The binder, a nanobody, covered a patch of a BolA-like protein from Nitrospirota where a helix lay beside a β-strand. The helix offered leucine, histidine and tyrosine side chains for packing, and the strand offered backbone groups for hydrogen bonding. All structures and outcomes described here were computed, and experiments might show otherwise.

Target sequence: MKSSVVQIAFGFPYALFSRKMITAEAVTAFIRQVFPDAAVTVIDKTGTQDHLIVRVTSGGFLGKNLLDRHRMVYQALAAPMKDGRIHALEITAKTPEEVNT

Starting nanobody: QLQLQESGPGLVKPSETLSLTCTVSGGVSPTSDYFWGWIRQPPGKGLEWIGHIFNGGVTFYNPSLENRVTISVDTSKNQFSLKLSSVTAADTAVYYCARYGGGDGSDIVDLVDYRGQGTLVTVSS

A model of the two together, with the target as the first chain:
């Protein structure tokens, strides 16, 4: 078990001691807050963990046109985009039916 | 009034990279809260979505082209660009830069609210 107590500096910006980046697990968590059923693939395009390809499969896209899907995924990731943890993002948004065809 | 203008070479050799620039004028920045991107029309065919960029940093590409497409923004020049690598004769088309306005249409090309006049790019040796 990894202790997160070193993060007791709640409100302490320890991010100032490391470059801004984000894990695949954190990206997936952001997506699943909006799309609880989502299958998420995260690819680190440049090896720097801030230029990402994110492929999202969710039933929540049913009946949504492509622009609406792109807005929904962008909104789910807006916080890490805004605080600089994600510098570049490529998104694919499909329903489960579209992936199996 | 918003205007979009394509520029770039009209002839590209096979296996090379097609490179186009769209200049945005009329007081709206390509980093504004819209989707900005590219569509194309091959000879004798319908319009095909290539991809778009949102908020200056989020890209969305047609899956059939995704490994070959790069779209980027130069905010200092009010421009965004297309690079399409490893072209073949199948990439010969009229290329349009576009802004997407949204709506209820199911086809992404029907969601375009502004586009340029188009520029023919021929892929030929």
């Amino acid at each position: 078990m990894k202790s997160s107590v070193v993060q007791i500096a709640f409100g302490f910006p320890y991010a100032l001691f490391s470059r801004k980046m984000i894990t695949a697990e954190a990206v997936t968590a952001f997506i699943r807050q909006v799309f609880p059923d989502a299958a998420v693939t995260v690819i680190d395009k440049t090896g720097t963990q801030d230029h990402l390809i994110v492929r999202v499969t969710s039933g929540g896209f049913l009946g949504k046109n492509l622009l609406d899907r792109h807005r929904m995924v962008y909104q789910a990731l807006a916080a890490p985009m805004k605080d600089g943890r994600i510098h570049a993002l490529e998104i694919t948004a499909k329903t489960p039916e579209e992936v199996n065809t | 009034q918003l205007q979009l203008q394509e520029s770039g070479p009209g002839l590209v050799k096979p296996s090379e990279t097609l490179s186009l620039t769209c200049t945005v004028s009329g007081g709206v920045s390509p980093t504004s809260d819209y989707f900005w991107g590219w569509i194309r029309q091959p000879p004798g065919k319908g319009l095909e979505w290539i991809g778009h960029i949102f908020n200056g940093g989020v890209t969305f590409y047609n899956p059939s082209l995704e490994n070959r497409v790069t779209i980027s923004v130069d905010t200092s020049k009010n421009q965004f660009s297309l690079k399409l690598s490893s072209v073949t004769a199948a990439d010969t088309a009229v290329y349009y830069c576009a802004r997407y306005g949204g709506g209820d249409g199911s086809d992404i090309v029907d969601l375009v609210d502004y586009r340029g006049q188009g520029t023919l790019v021929t892929v030929s040796s």

Residues are numbered sequentially along each chain, not by an antibody convention. The binder's CDR2 ran alongside target strand residues L89 to I91, while its CDR1 and CDR3 met the helix around target L67. Each design was made from, and compared with, the best one so far, called the template.

## Design 1: F60L and L111A

Two binder side chains were shortened. F60 in CDR2 had rested against target H70 and I91, and L111 in CDR3 against target N65 and L67. The predicted effect on affinity was strongly detrimental. No reliable binding arrangement emerged, and this design alone could not divide the loss between the edits.

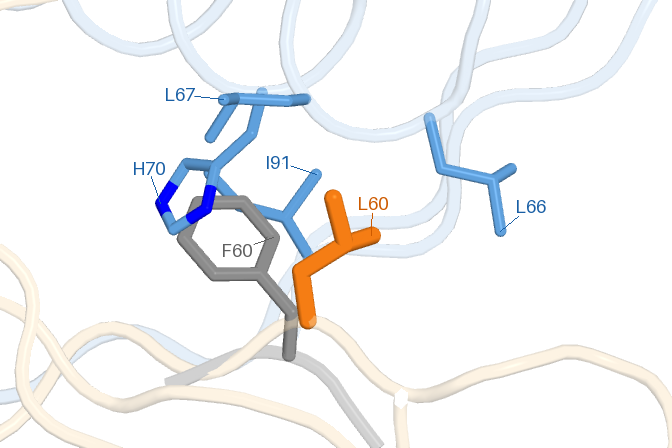
The F60L edit near target L66, L67, H70 and I91, with the old side chain in gray, the new one in orange and target residues in blue. The close-ups each come from a single predicted structure, whose polar contacts are dashed; the text follows the consensus of the predictions, so the two can differ.

## Design 2: F60L

Leucine replaced binder F60, the ring lying against target H70 and I91, with no accompanying edit. For this binder, modelled association was heavily disfavored relative to the template. It could not be placed on the target with confidence. Leucine is also hydrophobic, so the size or flat face of phenylalanine probably mattered.

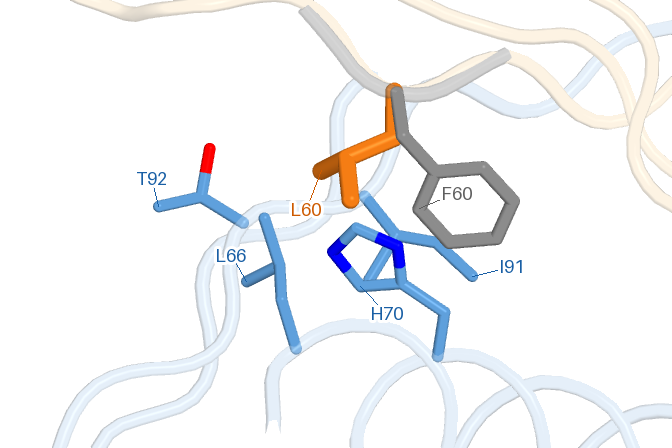
F60L laid onto the earlier design's pose, with target L66, H70, I91 and T92.

## Design 3: G57A and Y100F

Binder G57 in CDR2, whose backbone hydrogen-bonded to that of target L89, gained a methyl group. Y100 in CDR3, which touched target L67, lost its hydroxyl. With both edits introduced, the computed verdict for binding was improvement, and this design became the template.

A57 and F100 kept the same contacts. Alanine may have steadied the backbone, or phenylalanine may have better suited a nonpolar neighbor, but neither edit could be credited separately.

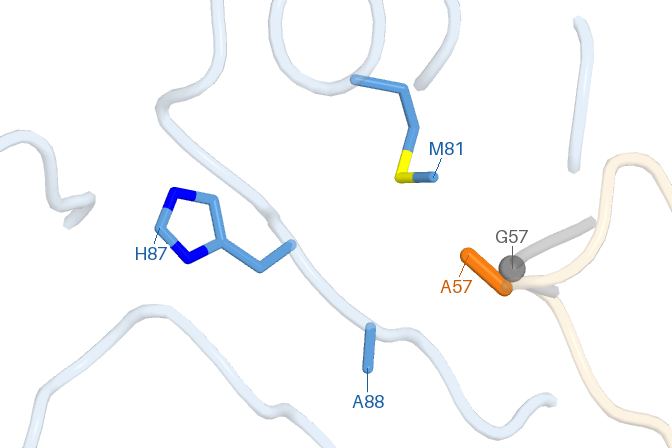
G57A beside target M81, H87 and A88.

## Design 4: D104G

Glycine replaced D104 in the binder's CDR3, which had only grazed target N65. The expected effect on affinity was severely detrimental, and no dependable complex was obtained. So marginal a contact did not explain the loss, although glycine may have made the loop too flexible.

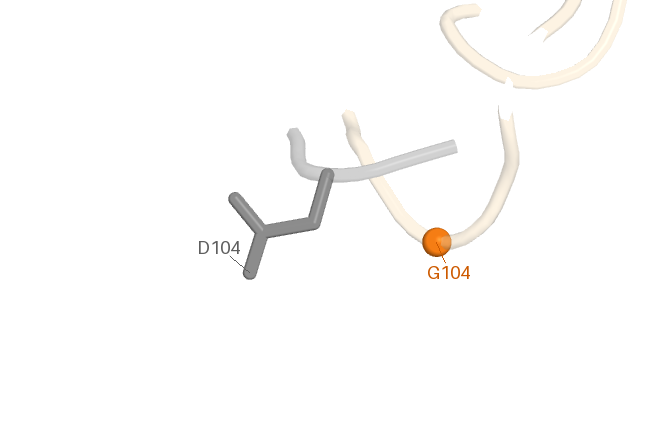
D104G laid onto the earlier design's pose, with no target residue close enough to be drawn.

## Design 5: F35W and F54L

Binder F35 in CDR1, nestled among target L67, H70 and R71, was enlarged to tryptophan. F54 in CDR2, which leaned on target Y74, became leucine. For the binder carrying both, predicted association was strongly disfavored relative to the template. Its position on the target was uncertain. The larger ring may have crowded the helix, but this comparison could not separate the edits.

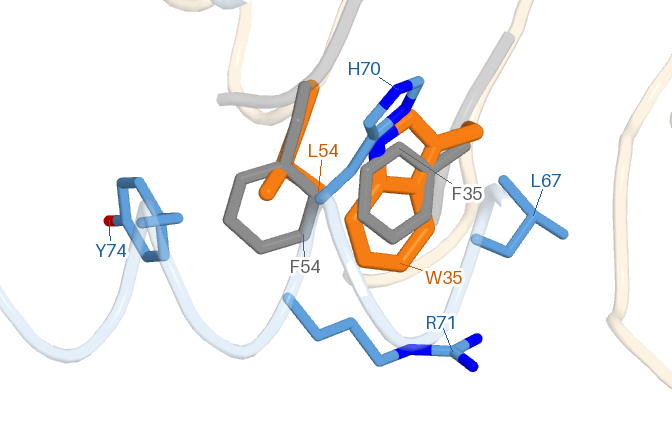
F35W and F54L with target L67, H70, R71 and Y74.

## Design 6: A57Y

Tyrosine replaced binder A57, which had shared a backbone hydrogen bond with target L89. With this edit, the modelled verdict for binding was impairment. Y57 kept the bond and added packing against target M81, so the contacts did not account for the decline. Accommodating a bulky ring may have cost more than the new contact returned.

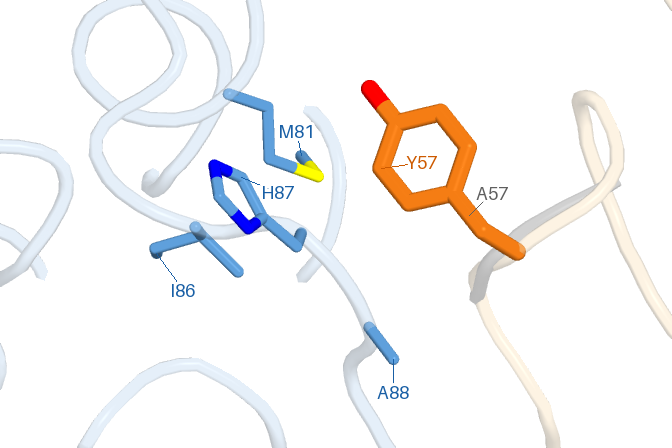
A57Y near target M81, I86, H87 and A88.

## Design 7: G103R and L111M

Both edits fell in the binder's CDR3, where the G103 backbone had hydrogen-bonded to target N65 and L111 had touched target N65 and L67. Essentially no effect on affinity was predicted, and the template was retained.

R103 found no lasting partner, M111 kept leucine's contacts, and binder I108 picked up a contact with target L67. Small losses and gains may have cancelled.

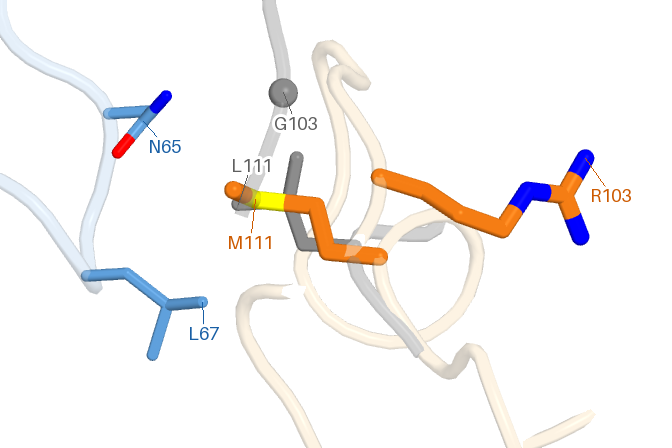
L111M and G103R with target N65 and L67.

## Design 8: F100L

Binder F100, which lay against target L67, became leucine. For the binder carrying F100L, computed association was on par with the template, so the edit was not kept. L100 still met target L67, as binder I108 now did too. This position apparently needed no aromatic ring to make its hydrophobic contact.

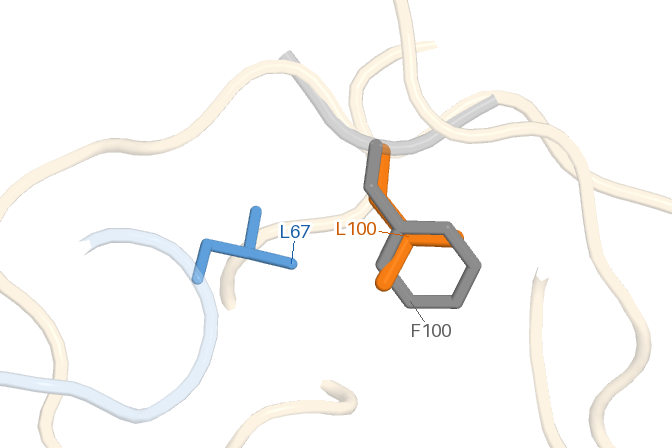
F100L beside target L67.

## Design 9: F60L

Leucine replaced binder F60, the partner of target H70 and I91, this time in the template containing A57 and F100. The predicted verdict for binding was severe impairment. No trustworthy placement was found, suggesting that the adopted edits had not relieved the dependence on this ring.

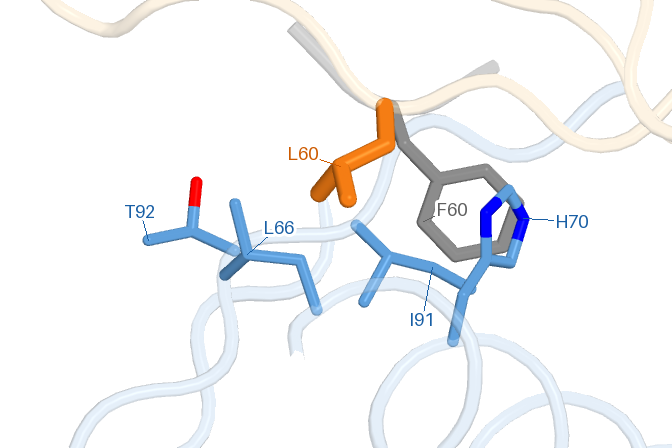
F60L among target L66, H70, I91 and T92.

## Design 10: T59Q and G101W

Glutamine replaced binder T59 in CDR2, which had paired backbone to backbone with target L89 and I91 while its side chain hydrogen-bonded to the L89 backbone. Tryptophan replaced G101 in CDR3, which had just brushed target L67. The computed effect on affinity was highly detrimental.

The complex had no well-defined arrangement. Losing threonine could have weakened the strand pairing, or tryptophan could have lacked room.

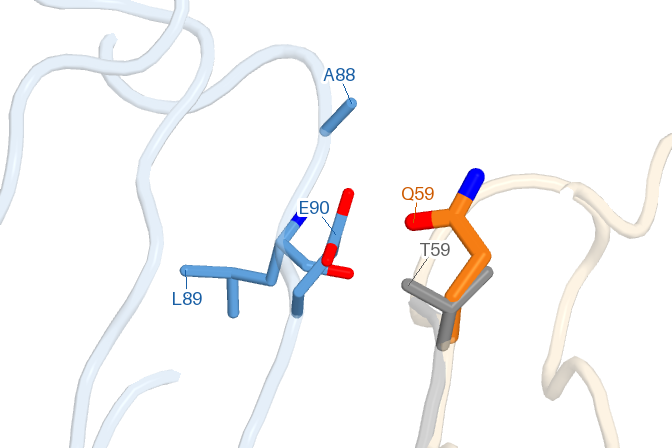
T59Q alongside target A88, L89 and E90.

## Design 11: F54L

Binder F54, whose ring met target Y74, was changed to leucine on its own. For this binder, predicted association was favored over the template. It became the new template, carrying G57A, Y100F and F54L.

L54 still lay against target Y74, perhaps fitting it more comfortably than a rigid ring had. In hindsight, F35W was the likelier cause of the loss in design 5.

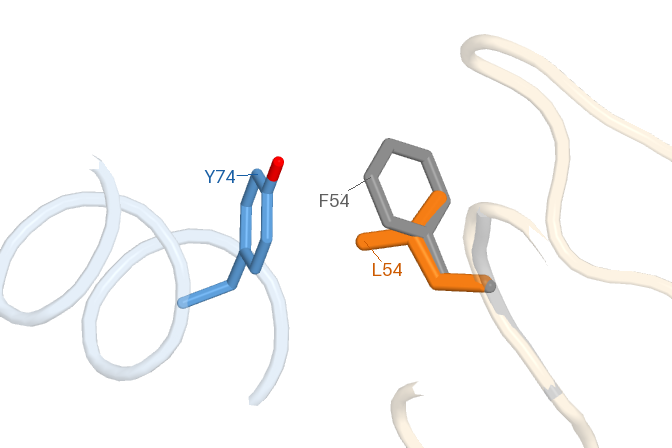
F54L beside target Y74.

## Design 12: F35H and G105F

Histidine replaced binder F35, which had contacted target L67, H70 and R71. Phenylalanine replaced G105 in CDR3, whose backbone had hydrogen-bonded to target N65. With the pair introduced, the expected verdict for binding was major impairment.

The new contacts could not be established. Histidine is smaller and more polar than phenylalanine, and glycine permits turns that other residues resist, so either edit could have been responsible.

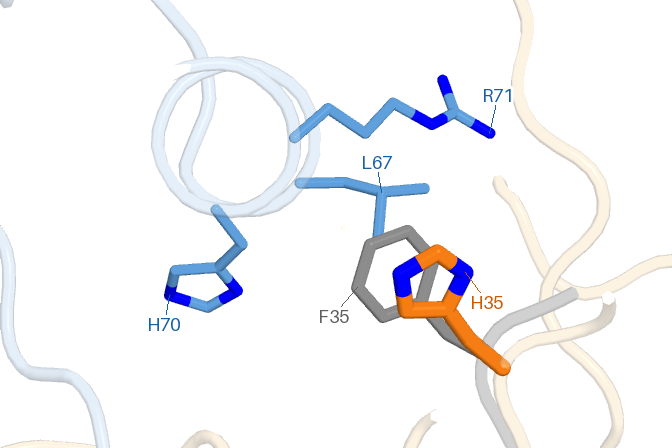
F35H with target L67, H70 and R71.

## Design 13: T59A

Binder T59, hydrogen-bonded to the target strand at L89 and I91, was trimmed to alanine. The predicted effect on affinity was detrimental.

A59 preserved the backbone pairing but lost the side-chain bond to target L89, and a salt bridge gained between binder E66 and target R55 did not make up the difference. Threonine probably contributed through its hydroxyl, and perhaps through the preference of β-branched residues for strands.

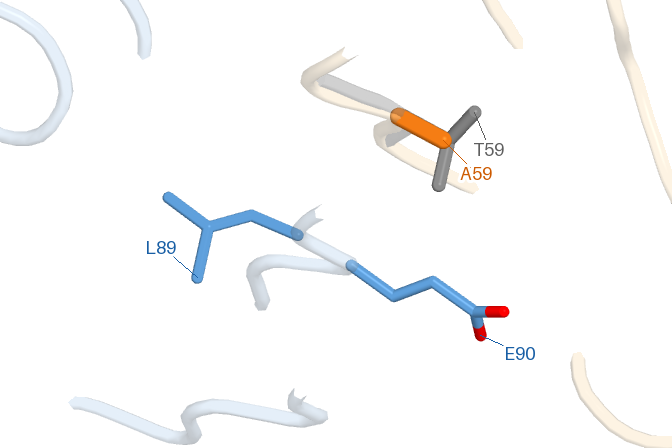
T59A next to target L89 and E90.

## Design 14: F60I

Isoleucine replaced binder F60, which had spanned target H70 in the helix and I91 in the strand. For the binder carrying F60I, modelled association was greatly disfavored relative to the template.

I60 reached H70 but not I91. Binder V58 also lost touch with target M81, and binder L111 with target N65. Like leucine, isoleucine seemed unable to fill the ring's place between helix and strand.

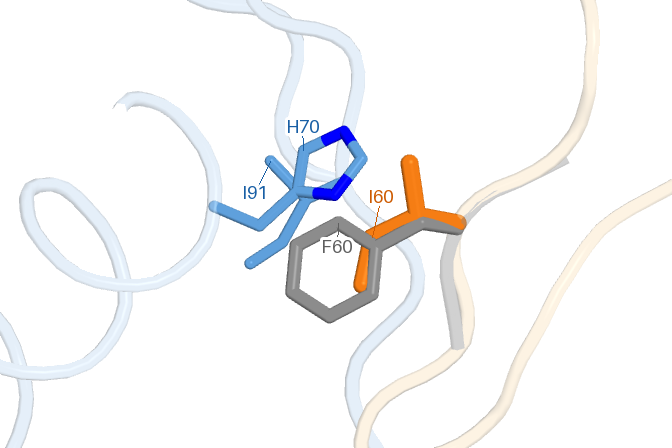
F60I with target H70 and I91.

## Design 15: F35A

Alanine replaced binder F35, removing the ring that had sat against target L67, H70 and R71. The computed verdict for binding was marked impairment, a large loss that left no convincing bound arrangement. This single edit isolated position 35, where a methyl group probably left too much of the helix surface uncovered.

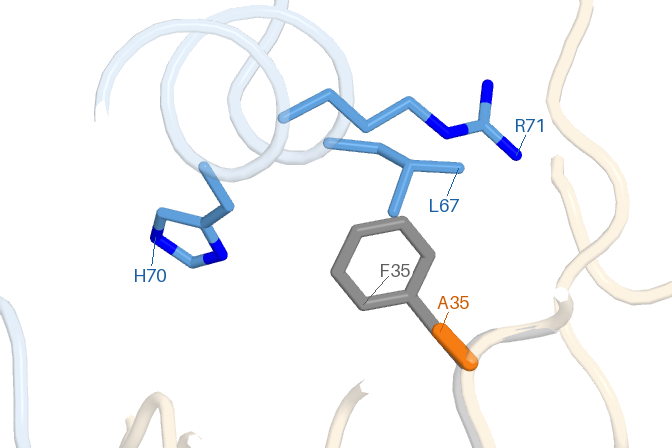
F35A near target L67, H70 and R71.

## Design 16: F60L and L111A

The edits of design 1 were applied to the template containing L54. Binder F60 had touched target H70 and I91, and binder L111 had touched target N65 and L67. The expected effect on affinity was strongly detrimental, with the binding geometry unresolved. Because F60L alone had produced such losses, the role of L111A remained unknown.

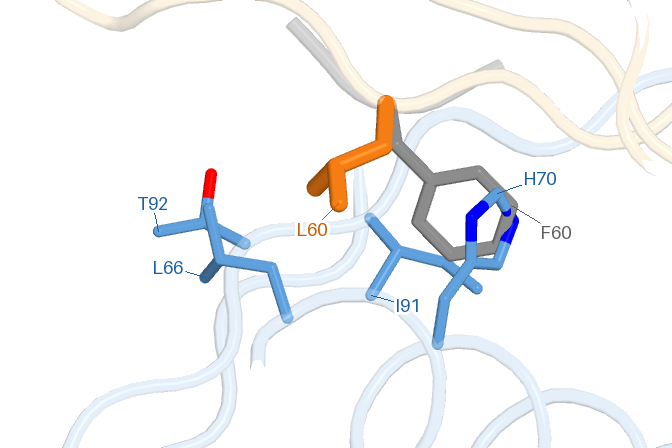
F60L with target L66, H70, I91 and T92.

## Design 17: F60L

In the same template, only binder F60, the neighbor of target H70 and I91, became leucine. Predicted association was heavily disfavored relative to the template, and the binder had no reliable placement. The apparent need for the ring had persisted through each change of template.

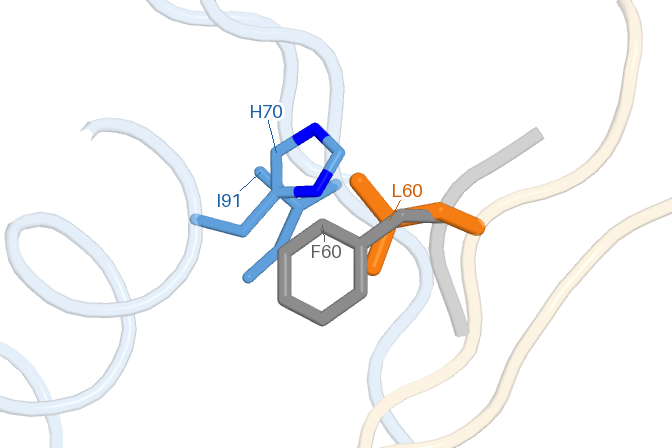
F60L beside target H70 and I91.

## The resulting binder and its interface

Design 11, carrying F54L, G57A and Y100F, was the best overall. It was predicted to bind far better than the starting nanobody, although its interface was modelled with only moderate confidence.

Final nanobody: QLQLQESGPGLVKPSETLSLTCTVSGGVSPTSDYFWGWIRQPPGKGLEWIGHILNGAVTFYNPSLENRVTISVDTSKNQFSLKLSSVTAADTAVYYCARFGGGDGSDIVDLVDYRGQGTLVTVSS

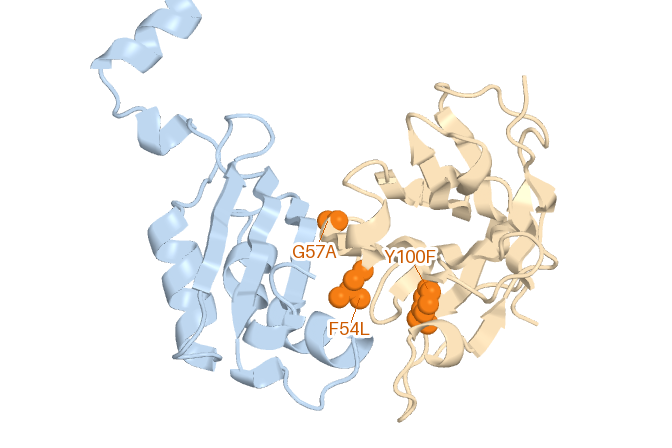
The whole final complex, with the target in pale blue, the binder in pale orange and the side chains that differ from the start as orange spheres.

Against this target, the predictions favored phenylalanine at binder position 35, on helix residues L67, H70 and R71, and at position 60, bridging target H70 and I91. They also favored threonine at 59, which added a side-chain hydrogen bond to CDR2's pairing with the target strand. Leucine was preferred to phenylalanine at 54, against target Y74. Alanine at 57 and phenylalanine at 100 were favored as a pair, and leucine served about as well at 100. Other contacting binder residues, including W49, H52, N55 and V58, were never varied, so their preferences remained open.

The predictions argued against leucine or isoleucine at 60, alanine at 35 or 59, tyrosine at 57, glycine at 104 and probably tryptophan at 35. Histidine at 35, glutamine at 59 and large rings at 101 or 105 were disfavored only in combination with other edits. Overall, they favored keeping F35, F60 and the strand pairing intact, with modest nonpolar changes around them.